Biochemist: The target is a bacterial plasmid stabilization protein: MKHIIVHSEAELELWQAVEYYEAKRVGLGLNLEQEVSHALADIQEAPDRWPKRSYGTICRLLRRFPYAIYYLEVQDVTWVVAVAHTSRRPYYWRNRMKSNI

The starting minibinder is: MSEDVEKFVIAIIKKRIKRLGRFFKRLMRRLMKRVKDARPGSDDSDDSDEEIVEAYKWFRKRFRKAMKRQIEQARILLEILKKEEQ

The two are predicted to dock like this:
Amino acid sequence: MKHIIVHSEAELELWQAVEYYEAKRVGLGLNLEQEVSHALADIQEAPDRWPKRSYGTICRLLRRFPYAIYYLEVQDVTWVVAVAHTSRRPYYWRNRMKSNI
Amino acid sequence: MSEDVEKFVIAIIKKRIKRLGRFFKRLMRRLMKRVKDARPGSDDSDDSDEEIVEAYKWFRKRFRKAMKRQIEQARILLEILKKEEQ
Repeated sequence: MKHIIVHSEAELELWQAVEYYEAKRVGLGLNLEQEVSHALADIQEAPDRWPKRSYGTICRLLRRFPYAIYYLEVQDVTWVVAVAHTSRRPYYWRNRMKSNI
Repeated sequence: MSEDVEKFVIAIIKKRIKRLGRFFKRLMRRLMKRVKDARPGSDDSDDSDEEIVEAYKWFRKRFRKAMKRQIEQARILLEILKKEEQ
């Protein structure tokens, strides 16, 4: 099983999205967080299942929310660089690829 | 590799983890306020209140998992960096 490393800005994006949906309805942000957690587990098990995008990233769209997970595969490590709302500028996260801390 | 570089990396990781911790603390406070505002004059046996409490417990559990993930990945990253020095 490959290690997953989630960039700190990607983690923050997730919890900002959770905050947004919890303000709409109690439990809705939790549903988002749970879908992301399941998606990360699926990515960890089969990281090359999803289509490749620019900058060497792979993109997984969420089913119930307008968000996508962008990640890279490097050796034994999966690097999650963004949890991005689909309406944001494409590749706004590209500078995160210089530092995975 | 110099231990000064390792200490520098650890300090960056600690700052990142602290930033997430402050955000989560702020988020939990906001969620509790919204719960209170959504139930004016409700009694203690309201089913809506019980559902909210269960969602809050689940959310705290998921947050603890997220914090554990950030700590564990910091250790993995340091191991990778030490290995590349060798």

Structural biologist: Every structure and outcome here is a computed prediction, not a laboratory measurement.

Biochemist: The first trial is F59E, in the binder's second helix, where phenylalanine touches target W15, V18 and L30. Does it make a better or worse binder?

Structural biologist: A worse one, by prediction. No reliable binding arrangement emerges, probably because glutamate brings a charge into a hydrophobic patch.

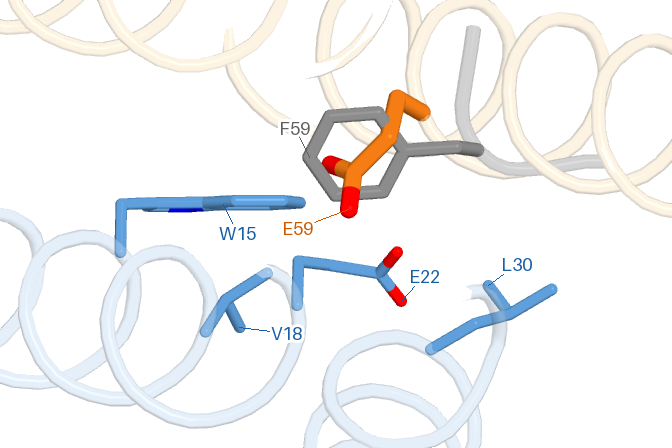
F59E laid onto the earlier design's pose, with the old side chain gray, the new one orange and target W15, V18, E22 and L30 blue. Only one of the repeated predictions is pictured each time, with dashes for its possible hydrogen bonds; the text goes by what most predictions agree on, which may be fewer bonds.

Biochemist: Further along that helix, I76 rests on target H3. Does I76V strengthen or weaken the complex?

Structural biologist: Neither, as modelled. Valine still reaches H3, so the missing methyl group seems dispensable.

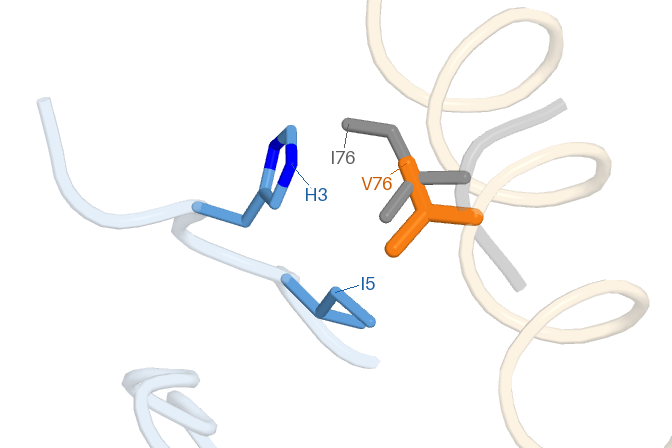
I76V beside target H3 and I5.

Biochemist: In the binder's first helix, R16 lies against target S8. Does R16H undermine what the current lead does well?

Structural biologist: No, it is predicted to keep pace. Histidine retains the contact and hydrogen-bonds to S8, while binder Q70 loses its hydrogen bond to target E11, perhaps an even trade.

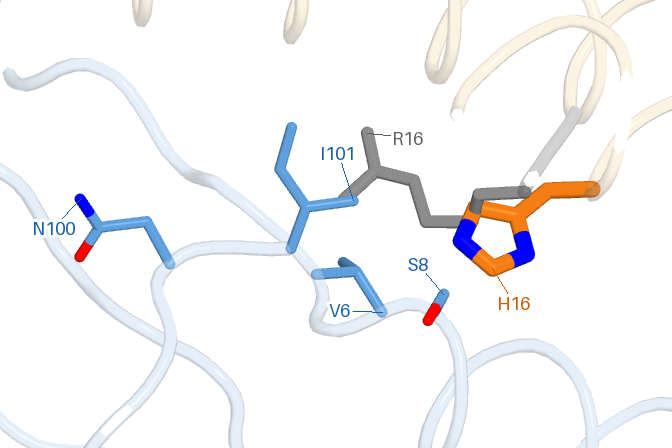
R16H with target V6, S8, N100 and I101.

Biochemist: Binder F63, in the second helix, only grazes target W15. How would you characterise F63I?

Structural biologist: Neutral, with predicted binding about the same. Isoleucine settles against W15, and neighboring contacts are both gained and lost. Another hydrophobic side chain apparently serves here.

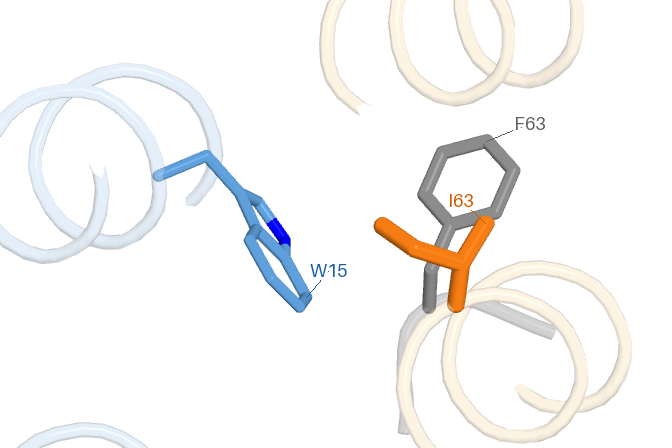
F63I next to target W15.

Biochemist: Its neighbor R62 forms a salt bridge with target E33 and a hydrogen bond with target S37. Is the R62Y variant stronger or weaker than the current lead?

Structural biologist: Neither; it is expected to bind equivalently. Tyrosine leans on E33 without either polar link, suggesting those links are replaceable.

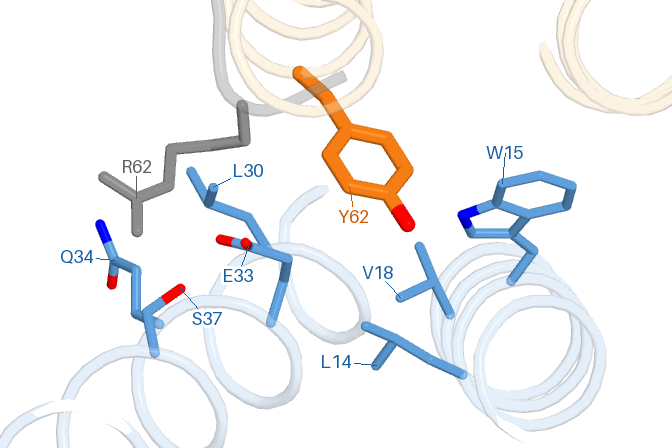
R62Y among target W15, L30, E33 and S37.

Biochemist: Back at binder F63, on the edge of target W15, does F63R bind more tightly?

Structural biologist: No, predicted binding is weaker, with no dependable placement on the target. Since isoleucine is tolerated, the charge may disturb hydrophobic packing, possibly within the binder itself.

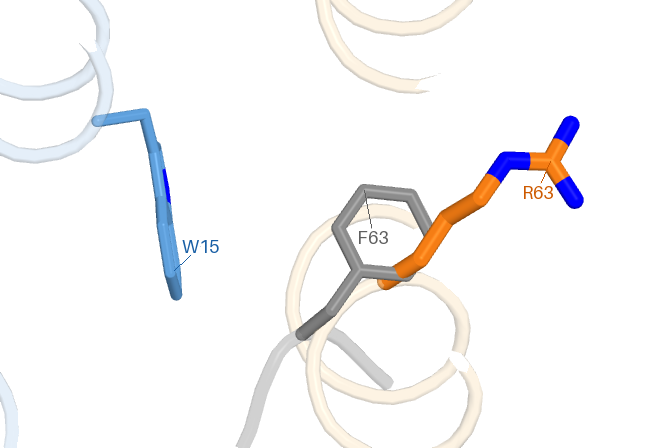
F63R alongside target W15.

Biochemist: In the binder's first helix, R34 touches target A23 and hydrogen-bonds to its backbone. Could you assess whether R34M is better or worse?

Structural biologist: It stays comparable in the prediction. Methionine keeps the A23 contact without the hydrogen bond, which therefore seems to matter little.

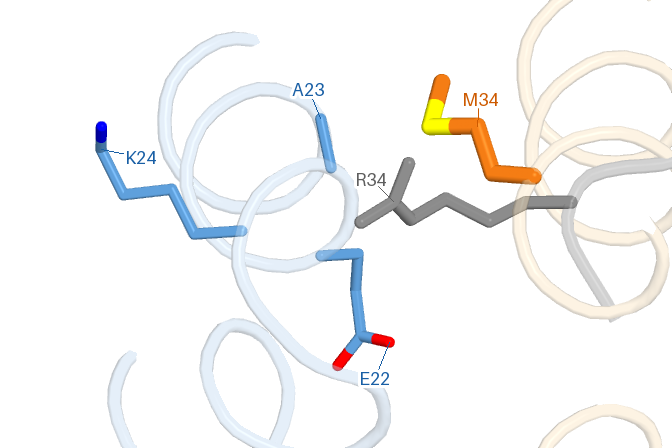
R34M near target E22, A23 and K24.

Biochemist: On the same helix, R19 makes a salt bridge with target E9. Does R19Y strengthen or weaken the complex?

Structural biologist: It weakens the modelled complex, leaving the binder's position uncertain. Neutral tyrosine cannot replace the charge pairing, which is the likely cost.

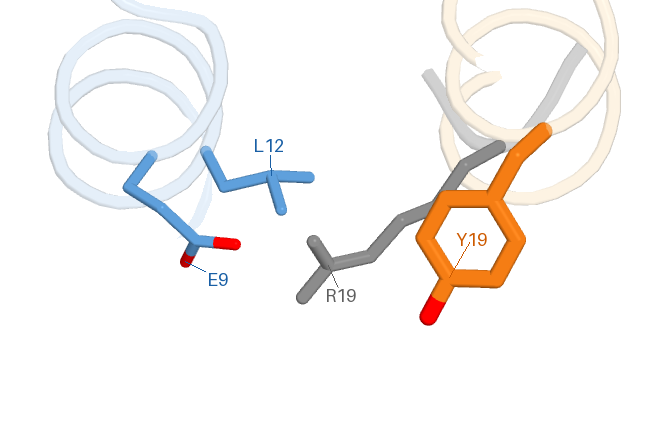
R19Y with target E9 and L12.

Biochemist: Returning to binder I76, against target H3, does I76Q undermine the current lead or build on it?

Structural biologist: It is predicted to undermine it, and no convincing arrangement appears. Valine is acceptable and polar glutamine is not, so the site probably prefers hydrocarbon.

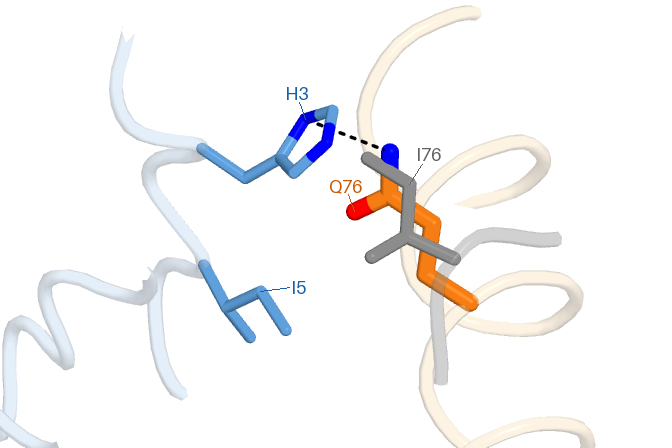
I76Q beside target H3 and I5.

Biochemist: Binder L20, in the first helix, sits against target E11 and L12. Characterise the effect of L20V.

Structural biologist: Unfavourable: predicted binding suffers. There are no trustworthy contacts to inspect, but valine is shorter and less suited to helices, and either could matter.

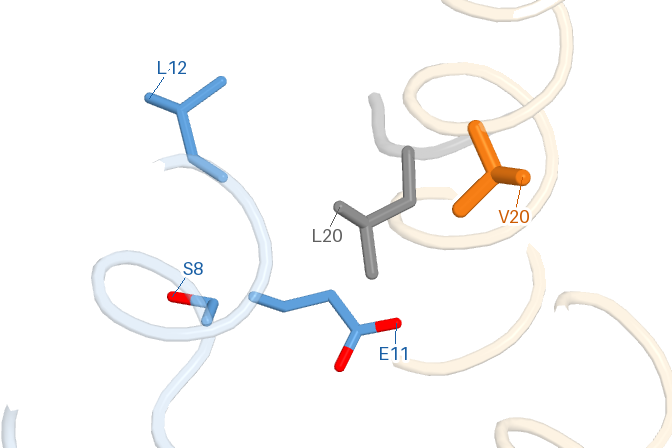
L20V with target S8, E11 and L12.

Biochemist: Does L20E, at that same contact with target E11 and L12, bind more tightly than the current lead?

Structural biologist: No, computed binding is far weaker, and the docking is unresolved. Glutamate would probably be partly buried and repelled by E11.

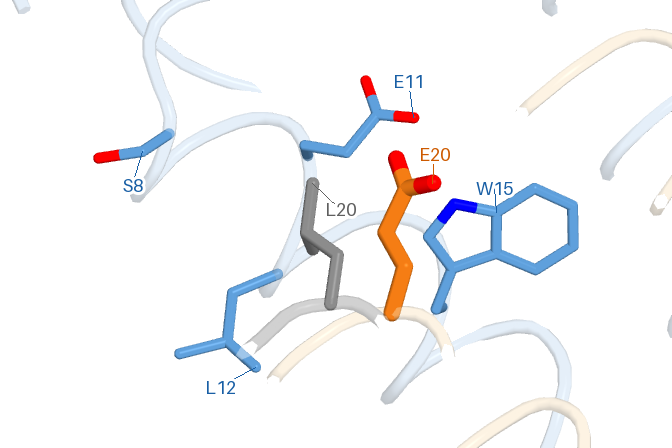
L20E among target S8, E11, L12 and W15.

Biochemist: R62L replaces the binder arginine linked to target E33 and S37. Does that give a better or worse binder?

Structural biologist: A better one, by prediction, so it replaces the starting design as the current lead. Leucine contacts target W15 and E33, and binder L20 also meets W15. A compact hydrophobic group may fit beside that ring better than arginine or tyrosine.

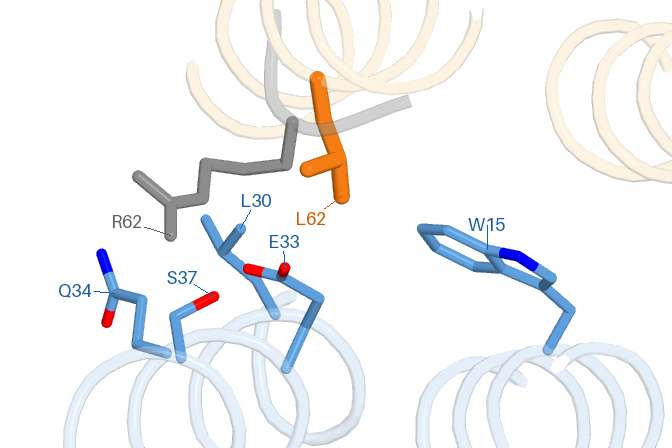
R62L with target W15, L30, E33 and S37.

Biochemist: With R62L in place, the binder's first-helix F23 touches target W15 and Q16. Does F23I strengthen or weaken the complex?

Structural biologist: It strengthens the predicted complex and is carried forward. Isoleucine keeps both contacts and adds target E19, while binder L62 reaches target V18. Removing the bulky ring may let the helices seat better.

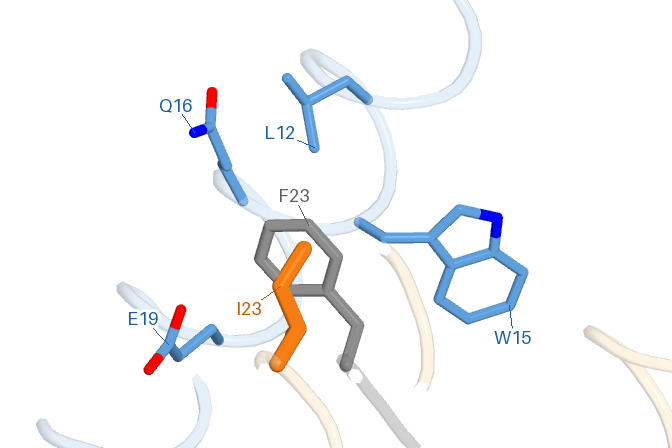
F23I against target L12, W15, Q16 and E19.

Biochemist: Binder R19 now touches target L12 as well as pairing with target E9. Does R19K undermine the current lead or build on it?

Structural biologist: It undermines it severely in the prediction. Lysine keeps L12 but loses the salt bridge, and the binder shifts. Taken with tyrosine, this suggests that arginine's reach and forked head matter beyond its charge.

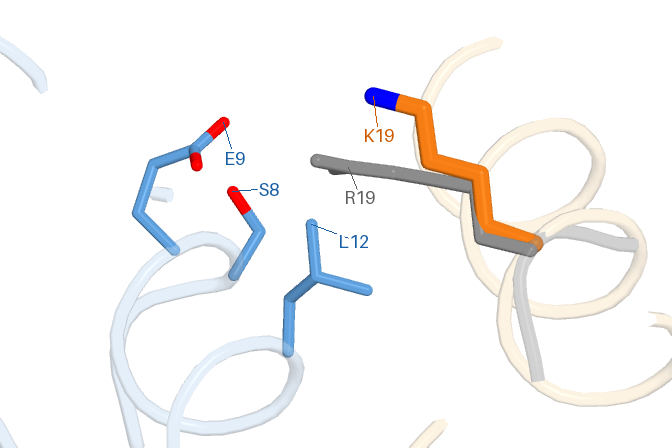
R19K near target S8, E9 and L12.

Biochemist: Binder I76 now contacts target H3 and I5. How would you characterise I76L?

Structural biologist: Neutral: expected binding is essentially unaltered. Leucine holds both contacts, consistent with a site that cares more about hydrophobicity than exact shape.

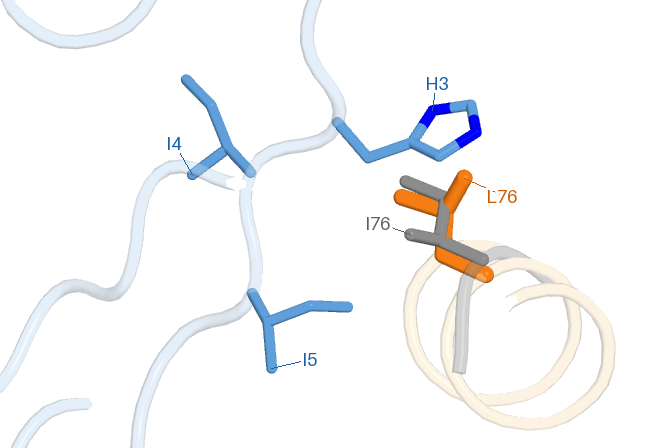
I76L beside target H3, I4 and I5.

Biochemist: In the binder's second helix, W58 covers target V26, G27 and L30. Which describes the W58L variant, stronger or weaker?

Structural biologist: Stronger, as computed, and it becomes the current lead. Leucine keeps only L30, while binder I23 gains target L12 and binder R69 gains target L14. Less bulk may improve seating elsewhere, though the local contacts alone don't explain the gain.

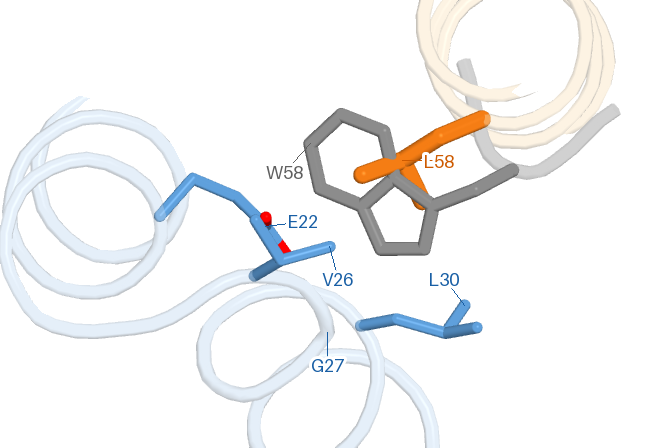
W58L with target E22, V26, G27 and L30.

Biochemist: Binder I23 now spans target L12, W15, Q16 and E19. Does I23V bind more tightly?

Structural biologist: No, predicted binding is essentially unchanged. Valine gives up L12 but keeps the others, so either compact branched residue seems to fit.

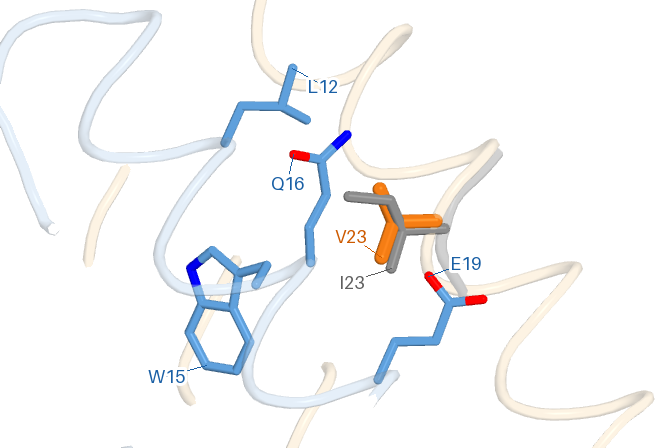
I23V against target L12, W15, Q16 and E19.

Biochemist: In the binder's first helix, I12 rests on target I101. Does I12E make a better or worse binder?

Structural biologist: A far worse one, by prediction. Glutamate hardly reaches I101, the binder moves, and its F8 loses I101 too. The charge probably breaks up a small hydrophobic cluster.

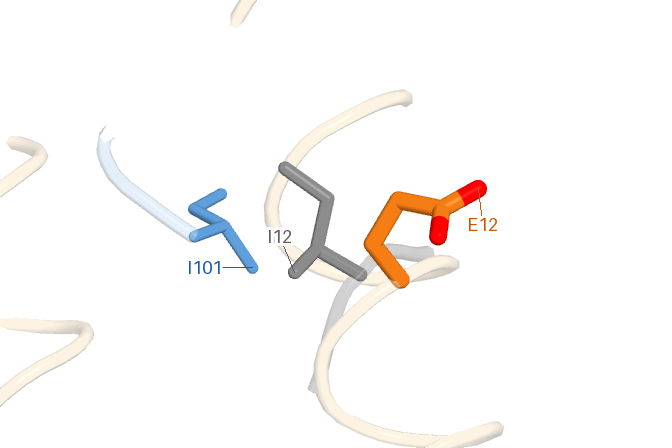
I12E near target I101, with the old binder laid onto the new pose.

Biochemist: A helical turn away, binder F8 also touches target I101. Does F8W strengthen or weaken the complex?

Structural biologist: Neither, as modelled. Tryptophan makes the same contact, and its larger ring apparently adds nothing useful.

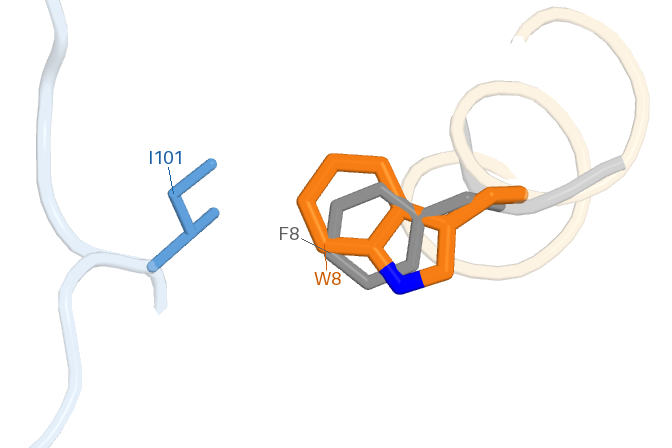
F8W beside target I101.

Biochemist: Which design is best overall?

Structural biologist: The one carrying R62L, F23I and W58L, which is predicted to bind far better than the start, with a confidently modelled interface: MSEDVEKFVIAIIKKRIKRLGRIFKRLMRRLMKRVKDARPGSDDSDDSDEEIVEAYKLFRKLFRKAMKRQIEQARILLEILKKEEQ

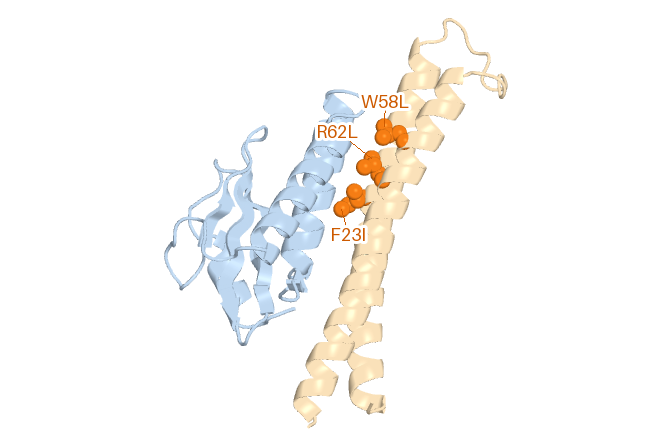
The whole final complex, with the target pale blue, the binder pale orange and side chains that differ from the start as orange spheres.

Biochemist: What does this target want from a binder?

Structural biologist: The predictions favor compact hydrophobic side chains around target W15, V18 and L30: leucine at binder 58 and 62, and isoleucine or valine at 23. They also favor keeping binder L20 and F59, with phenylalanine or isoleucine at 63. Target I101 is suited by binder I12 and an aromatic at 8, while target H3 and I5 accept isoleucine, leucine or valine at binder 76.

Among polar contacts, they favor arginine at binder 19, paired with target E9, whereas the arginines at binder 16 and 34 are replaceable. Binder R69 and Q70 also engage target E11, binder R26 and R30 pair with target E19, and binder Q73 hydrogen-bonds to the backbone of target I4 and V6, though no trial edits those positions.

The predictions argue against glutamate at binder 12, 20 or 59, arginine at 63, glutamine at 76, valine at 20, and tyrosine or even lysine at 19.